Antibody variants against the flagellar rod protein FlgC

The target was the bacterial flagellar basal-body rod protein FlgC: MDFTSTLGISASGMDAQGQRLRIIAENLANQDTTGSTAGADPYRRKTISFQEAVDAEADDDENAANGVSVKEIGRDESDFQTRYDPSHPAADAKGYVKVSNVNTMVEVMDMREAERSYEANLNTMQITRSMLTRTLDLLK

The starting design was an antibody Fv, with heavy-chain and light-chain variable domains: VH: QVQLVQSGAEVKKPGASVKVSCKAFGYISRFQEIHWVRQAPGQGLEWVGWIWLYFNATNYAQKFQGRVTMTRDTSISTAYMELSRLRSDDTAVYYCARFRSKTGALDIWGQGTMVTVSS VL: DIQMTQSPSSVSASVGDRVTIACRASESNTRGLNWYQQRPGKAPQLLIYAASTLQSGVPSRFSGSGSGTDFTLTINSLQPEDFATYYCQQDYNLRATFGGGTKLEIK

This is the structural model for those sequences.
């Protein structure tokens, strides 16, 4: 395995999981964010999807690097639930306020997985750096 | 190296509340999850709940729902557990522990805080 | 909630013995199971995670095995410092559950 390719794959994995962590953090920070006017929509949960990263100039299978990149940051189209709170600025005519479709437990599970993947990539980069340093020392 | 240091022992009367602190020292990830686990004298470990130190998310064991509140102060890297309407069977050592997603386990534990509830 | 049944509740053994502790989960656990050691008067310490992976600094005389619902902790050639209480634990559903504990006493 090429040391440079290993560092490239691990770096792209850390960037992808870093973006995932940011999306999860945004969802959690906004889980209680409501609309500001009568009947307005609350915060809508963001989603993230990934794709295999391929160099723009990679026409040769032997030179193609298999990493990960963000394909799309989307939105969760599930319906909002409501709660009865007629005094709230976002209450509709019947007194109901739309609540965000962020499910805290889903976000926490996603965060645990993203954090685990991020740490694994960081460890791989540290090991690869150590191997390269030892190889360079032997050539001196 | 991460350390968890808890507040000192407490003696309380039934009906009172207690608030135990857990301060994290060393490198602190913004994504740390802190669990609270208690142990009555001579008994096993009982999970109370968890809080994300840097996010507004908690999960409590059903037994403690309505009596426990977990909070944090991110500026001093400290988690808190408050237990209200204390009764004698709440007498226990209360531990905080770090959950690490890499292991799926509680890999660093505080020293424990003895809470005694006596009439 | 997931129930953790740990057996035996106590074991008497001598230095050098081999001891096996069992833990059964009420539901299948794809991430495996954790084991903690608690010496008298001390906080628990992580021993094994993901059913069989030793935490850093844990002696090789400790081993874990199992999958699904049935898990074991084995201590080969007991040492004086191993006389402690051992707990299994899962956190599959974001609500941690511990086994009842196994007290390992010196004969």
């Amino acid at each position: 395995m090429d040391f440079t390719s290993t560092l490239g794959i691990s770096a792209s994995g850390m960037d992808a999981q870093g973006q995932r962590l940011r999306i999860i953090a945004e969802n959690l920070a906004n889980q209680d964010t409501t609309g500001s006017t009568a009947g307005a929509d609350p915060y809508r949960r963001k989603t993230i999807s990934f794709q295999e990263a391929v160099d723009a100039e990679a026409d040769d299978d032997e030179n193609a690097a298999n990493g990960v990149s963000v394909k799309e940051i989307g939105r969760d189209e599930s319906d909002f639930q409501t709660r009865y709170d007629p005094s709230h600025p976002a209450a509709d005519a019947k007194g109901y306020v739309k609540v965000s479709n962020v499910n805290t437990m889903v976000e926490v599970m996603d965060m645990r997985e993203a954090e685990r993947s991020y740490e694994a990539n960081l460890n791989t980069m540290q090991i690869t750096r150590s191997m390269l340093t030892r190889t360079l020392d032997l050539l001196k | 190296q991460v350390q968890l240091v808890q507040s000192g022992a407490e003696v309380k009367k039934p009906g009172a509340s207690v608030k135990v602190s857990c301060k994290a020292f060393g490198y602190i990830s913004r994504f740390q999850e802190i669990h609270w686990v208690r142990q009555a004298p001579g008994q096993g470990l009982e999970w109370v709940g968890w809080i994300w130190l840097y996010f507004n998310a908690t999960n409590y064991a059903q037994k403690f729902q309505g009596r426990v509140t977990m909070t944090r102060d991110t500026s001093i890297s400290t988690a808190y557990m408050e237990l209200s309407r204390l009764r004698s069977d709440d007498t226990a050592v209360y531990y905080c522990a770090r959950f690490r997603s890499k292991t799926g386990a509680l890999d660093i534990w505080g020293q424990g805080t003895m809470v005694t509830v006596s009439s | 909630d997931i129930q953790m049944t740990q057996s035996p509740s106590s074991v008497s053994a001598s230095v050098g013995d081999r001891v096996t502790i069992a833990c059964r989960a009420s539901e299948s656990n794809t991430r495996g199971l954790n084991w903690y050691q608690q010496r008298p008067g001390k906080a628990p310490q992580l021993l094994i995670y993901a059913a069989s992976t030793l935490q850093s600094g844990v002696p090789s005389r400790f081993s874990g095995s199992g999958s699904g619902t049935d898990f074991t902790l084995t201590i080969n050639s007991l040492q004086p410092e191993d006389f402690a209480t051992y707990y299994c634990q899962q956190d599959y559903n974001l609500r941690a559950t511990f086994g009842g504990g196994t007290k390992l006493e010196i004969k």

The site on FlgC was almost entirely helical. It combined a largely nonpolar patch (Leu21, Ala25, Leu28, Thr104, Met105, Val108, Met109 and Met111) with a charged stretch (Arg112, Glu113, Glu115, Arg116 and Glu119), followed by Ala120 and Asn123. Residues are numbered sequentially along each chain, not by an antibody convention. All structures and outcomes here were computed, so experiments might show different effects on binding.

1. Heavy-chain E33D, in CDR-H1, was predicted to be harmful relative to the starting design. The substitution kept the negative charge but shortened its reach by one carbon. Neither antibody could be placed reliably on FlgC, so no contact explained the result, and Glu33 stayed.

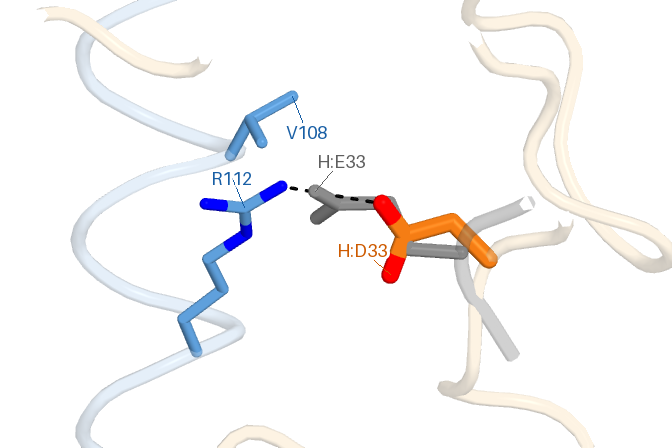
Heavy-chain E33D near target Val108 and Arg112, with the old side chain gray, the new one orange and target residues blue, as in all close-ups. Dashes in these pictures mark polar contacts in a single prediction; the description keeps to bonds found in a majority of the models.

2. Heavy-chain F31K with light-chain R95F was disfavored by the calculation. CDR-H1 traded an aromatic ring for a positive charge, while CDR-L3 did the reverse. The binding geometry remained uncertain, and the two effects could not be separated. Neither substitution was kept.

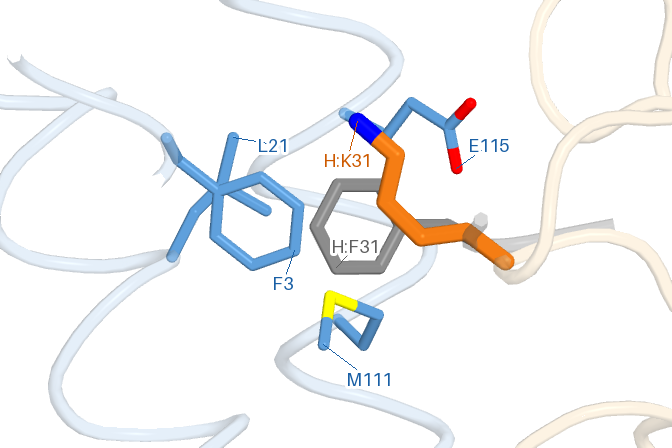
Heavy-chain F31K with target Phe3, Leu21, Met111 and Glu115.

3. Heavy-chain S101Y made the antibody less likely to bind, by the model. A large ring replaced a small polar side chain in CDR-H3. It may have been hard to accommodate, but there was no trustworthy complex in which to check this, and serine was retained.

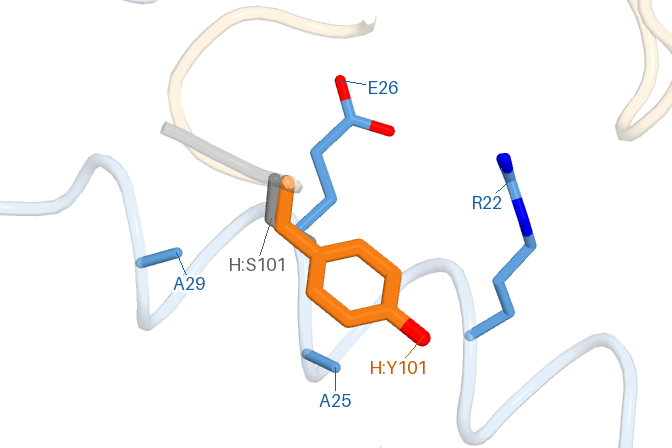
Heavy-chain S101Y with target Arg22, Ala25, Glu26 and Ala29, the old binder laid onto the new pose.

4. Together, heavy-chain N59I and light-chain L94N were predicted to be damaging. The first made CDR-H2 more hydrophobic, and the second made CDR-L3 more polar. Again there were no dependable contacts to interpret, and the pair was dropped.

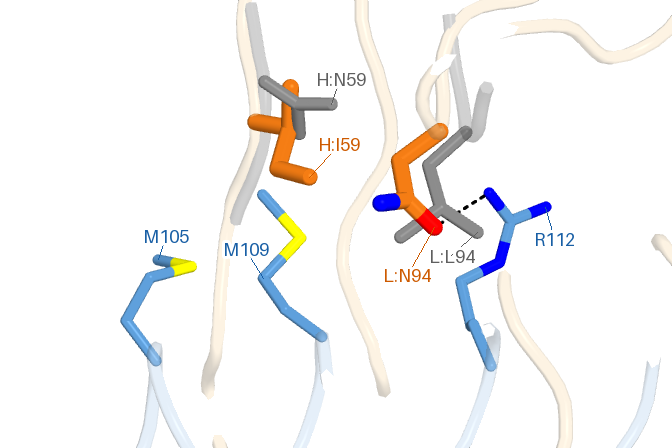
Light-chain L94N and heavy-chain N59I with target Met105, Met109 and Arg112, the old binder laid onto the new pose.

5. Light-chain D91Y and L94I, both in CDR-L3, were disfavored by the calculation. They replaced an acid with an aromatic ring and moved the branch point of an aliphatic side chain. With the antibody's placement still unresolved, the cause was unclear. The starting design remained the best design so far.

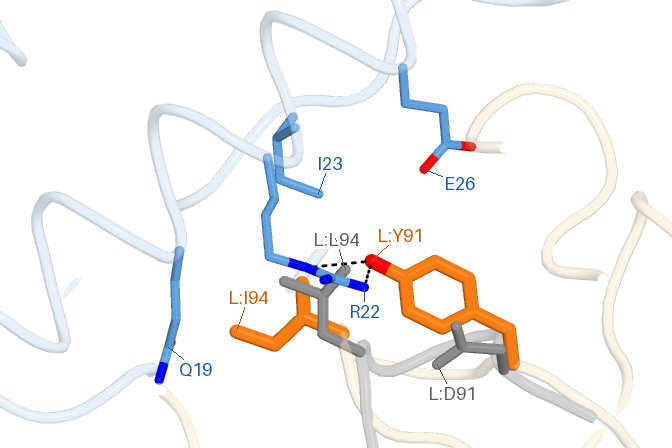
Light-chain L94I and D91Y with target Gln19, Arg22, Ile23 and Glu26, the old binder laid onto the new pose.

6. Heavy-chain A57V, in CDR-H2, was predicted to be advantageous. With alanine there had been no reliable pose, whereas valine rested against target Thr104. Its two extra methyl groups plausibly supplied enough nonpolar surface to help seat the loop on the hydrophobic patch. This variant became the best design so far.

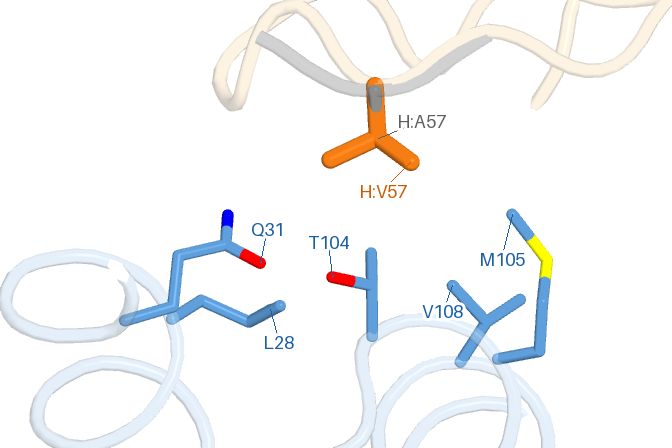
Heavy-chain A57V with target Leu28, Gln31, Thr104, Met105 and Val108, the old binder laid onto the new pose.

7. With heavy-chain K102Y and light-chain Y92F added, the antibody was more likely to bind, by the model. In CDR-H3, Lys102 had only grazed target Arg116, Glu119 and Asn123. Tyrosine packed against Glu119 and Ala120 and hydrogen-bonded to Asn123, suggesting that a broad, rigid ring covered this helical surface better than a flexible charged chain. In CDR-L3, Tyr92 had brushed target Met109, and phenylalanine made no lasting contact. The contacts pointed toward the heavy-chain substitution, although this trial alone could not assign credit. Both were carried forward.

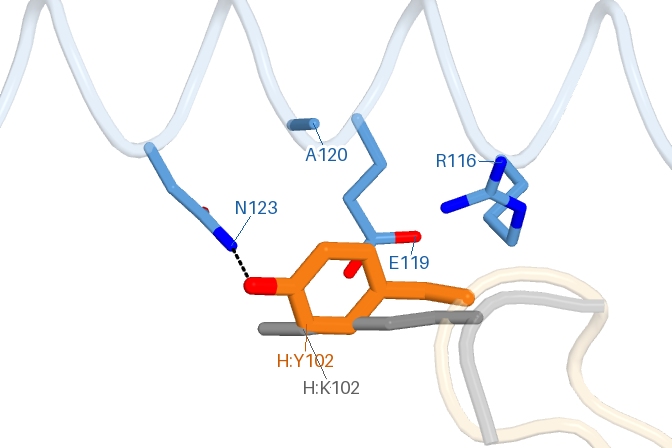
Heavy-chain K102Y with target Arg116, Glu119, Ala120 and Asn123.

8. Heavy-chain F99E with light-chain D91G was predicted to be severely damaging. Both original residues had held target Arg112: Phe99 in CDR-H3 lay against it, while Asp91 in CDR-L3 formed a salt bridge and a backbone hydrogen bond with it. The variant had no reliable pose and was discarded. An aromatic ring and a carboxylate are natural partners for arginine, and the new glutamate apparently could not make up for losing both.

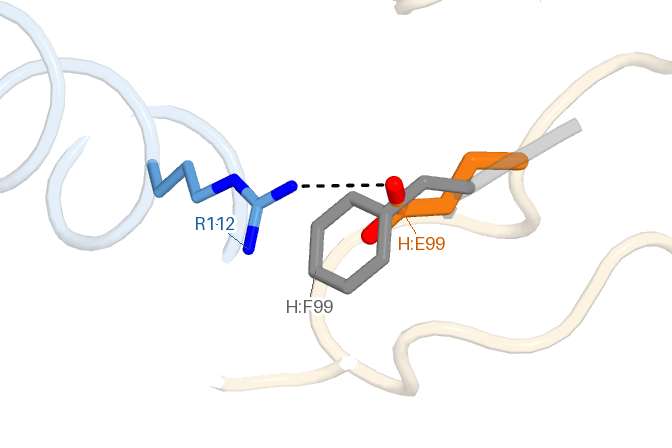
Heavy-chain F99E with target Arg112.

9. Light-chain F92Y was predicted to be harmless, with about the same result as the best design so far. Neither ring kept steady contact with FlgC. Because this reversal left heavy-chain Tyr102 in place, it indicated that K102Y had supplied the gain in trial 7. The best design so far kept light-chain Phe92.

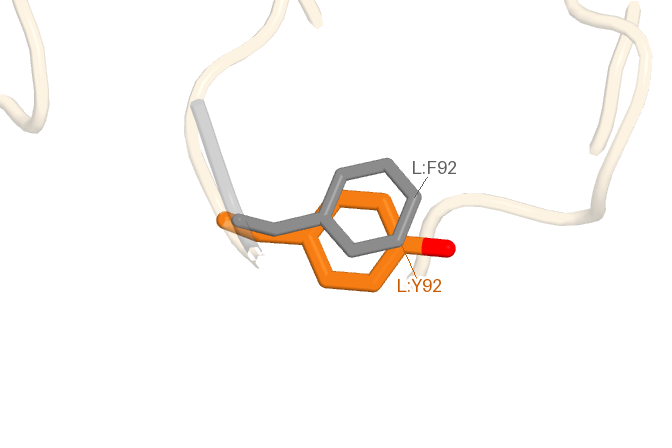
Light-chain F92Y, with no target residue close enough to be drawn.

10. Heavy-chain Y102H and light-chain R31G left the antibody far less likely to bind, by the model. The smaller, more polar histidine still met target Glu119 but lost the packing on Ala120 and the hydrogen bond to Asn123. In CDR-L1, Arg31 had sat near the like charge of target Arg116, and glycine made no stable contact. Any relief of that repulsion was evidently insufficient, as was a new contact between heavy-chain Phe31 and target Ala25. Either substitution could have driven the loss, and neither was kept.

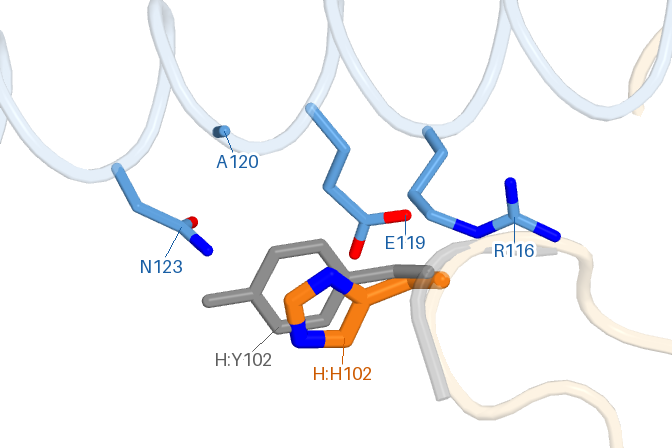
Heavy-chain Y102H with target Arg116, Glu119, Ala120 and Asn123.

11. The pairing of heavy-chain F55Y and light-chain D91K was predicted to be harmful. Phe55 in CDR-H2 had nestled against target Ala25, Leu28 and Met111, whereas tyrosine only skimmed Ala25, perhaps because its hydroxyl suited this nonpolar surface poorly. Light-chain Lys91 lost the salt bridge and backbone hydrogen bond to target Arg112, leaving a positive side chain in marginal contact with another. Both changes offered plausible explanations, and the pair was set aside.

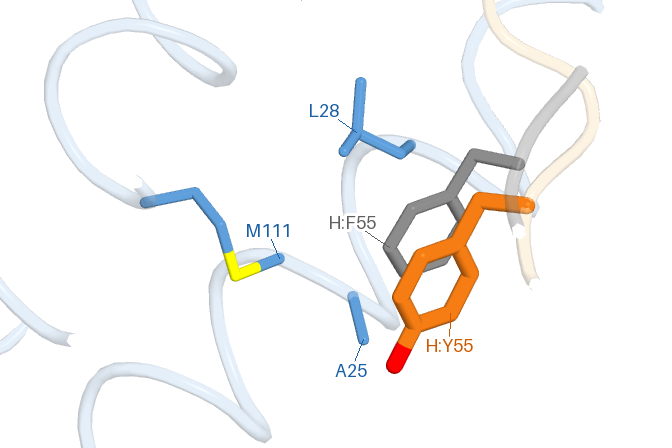
Heavy-chain F55Y with target Ala25, Leu28 and Met111.

12. Heavy-chain Q32Y and F99L were strongly disfavored by the calculation. Gln32 in CDR-H1 had made only light contact with target Glu115, while Phe99 had packed against target Arg112. Afterward the antibody could no longer be placed with confidence. Leucine is hydrophobic but lacks a flat face, which may have mattered beside arginine, though the added bulk at position 32 could also have contributed. The best design so far was unchanged.

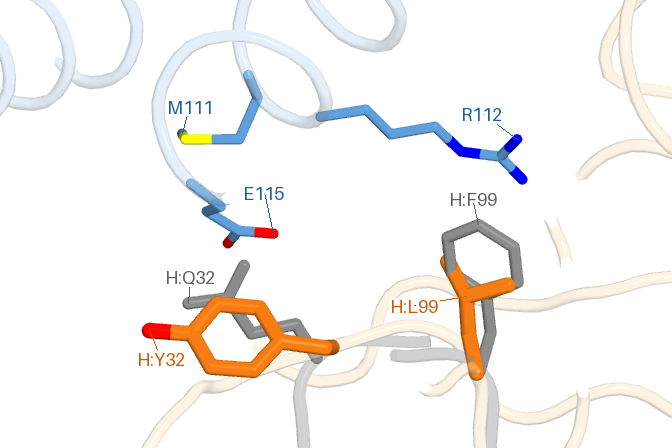
Heavy-chain Q32Y and F99L with target Met111, Arg112 and Glu115, the variant laid onto the earlier design's pose.

13. Heavy-chain R30K plus F99Q was predicted to be very harmful. Arg30 in CDR-H1 had no persistent target contact, and lysine preserved its charge. Glutamine removed the ring beside target Arg112, and the pose again became uncertain, so the variant was dropped. Three different replacements of Phe99 had now accompanied large losses, suggesting that the ring mattered, although none was tested alone.

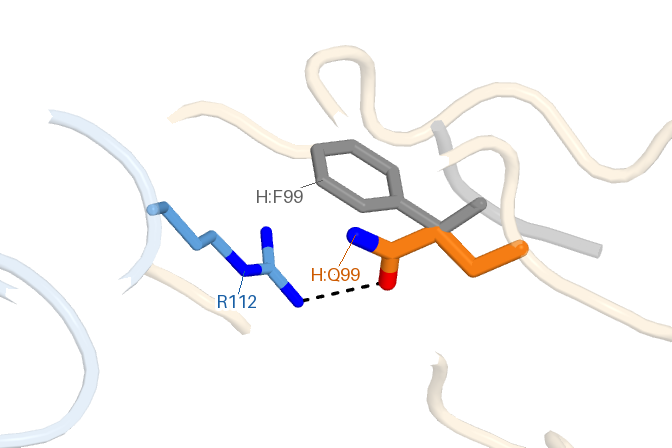
Heavy-chain F99Q with target Arg112.

14. Heavy-chain Q32K and W50F were predicted to be tolerated, with little overall change. Position 32 gave up its faint contact with target Glu115. Trp50 in CDR-H2 had packed against target Met105 and Val108, while the smaller phenylalanine only brushed Val108 and Arg112. The contacts did not explain why this thinner packing cost so little. Neither substitution was carried forward.

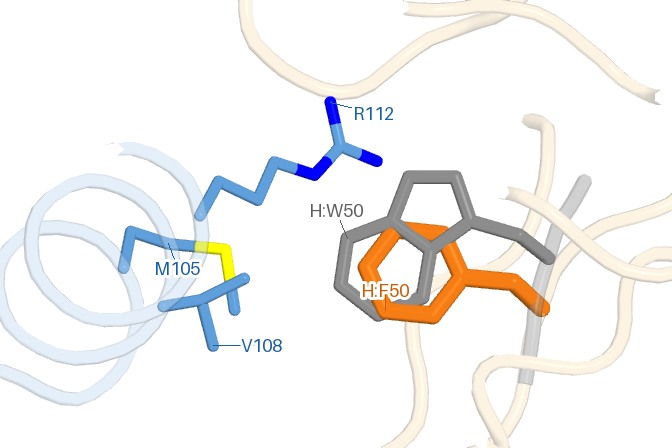
Heavy-chain W50F with target Met105, Val108 and Arg112.

15. Heavy-chain W52L with Y102F was favored by the calculation. Trp52 in CDR-H2 had contacted target Leu28, Val108 and Met111, and leucine retained only Met111. Phe102 kept the packing on target Glu119 and Ala120 without the hydrogen bond to Asn123, so that bond appeared dispensable. Meanwhile, heavy-chain Phe31 gained contact with target Ala25, and heavy-chain Glu33 with target Met111. A smaller residue at 52 may have let CDR-H1 settle closer, but neither substitution was isolated. Both were kept.

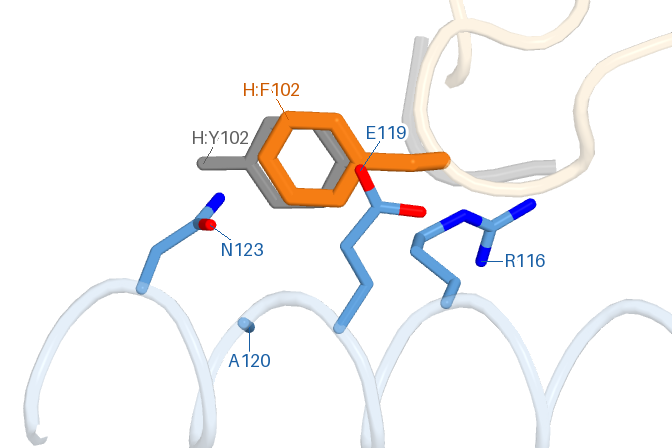
Heavy-chain Y102F with target Arg116, Glu119, Ala120 and Asn123.

The best design overall came from trial 15: VH: QVQLVQSGAEVKKPGASVKVSCKAFGYISRFQEIHWVRQAPGQGLEWVGWILLYFNVTNYAQKFQGRVTMTRDTSISTAYMELSRLRSDDTAVYYCARFRSFTGALDIWGQGTMVTVSS VL: DIQMTQSPSSVSASVGDRVTIACRASESNTRGLNWYQQRPGKAPQLLIYAASTLQSGVPSRFSGSGSGTDFTLTINSLQPEDFATYYCQQDFNLRATFGGGTKLEIK

It differed from the start by heavy-chain W52L, A57V and K102F and light-chain Y92F. By the model, it was far more likely to bind than the starting design, and its interface was predicted with confidence.

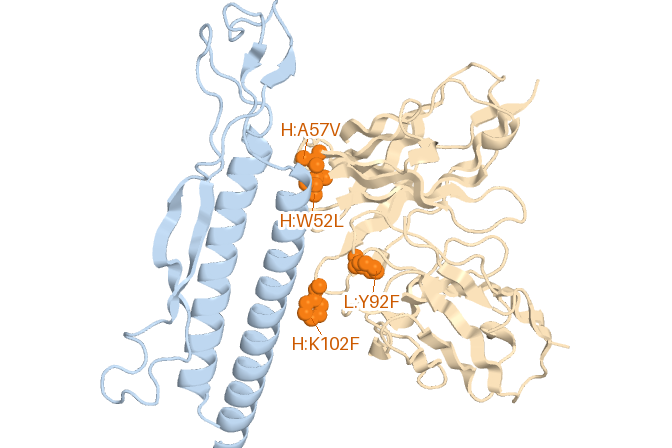
The whole final complex, with FlgC pale blue, the antibody pale orange and side chains that differ from the start as orange spheres.

Taken together, the predictions favored a binder that surrounded target Arg112 with an aromatic ring, heavy-chain Phe99, and two salt-bridging acids, heavy-chain Glu33 and light-chain Asp91. On the nonpolar patch they favored mostly hydrophobic side chains. Heavy-chain Phe31 and Phe55 covered the area around target Ala25, while heavy-chain Leu52 and Val57 met target Met111 and Thor104, respectively. Heavy-chain Trp50 and Asn59 and light-chain Leu94 gathered around target Met105. Larger was not always better, since neither tryptophan at heavy-chain 50 or 52 appeared essential.

Along the charged stretch, the predictions favored phenylalanine or tyrosine at heavy-chain 102, lying over target Glu119 and Ala120. Polar partners completed the modelled interface: heavy-chain Arg100 and light-chain Arg31 formed salt bridges with target Glu119 and Glu113, respectively, and heavy-chain Ser101 hydrogen-bonded to target Glu115. Single substitutions in the starting design argued against shortening heavy-chain Glu33 or putting a bulky ring at heavy-chain 101. Paired substitutions argued, less directly, against losing the heavy-chain Phe99 ring, removing or reversing the light-chain Asp91 charge, or adding polarity at heavy-chain 31 and 55 or light-chain 94.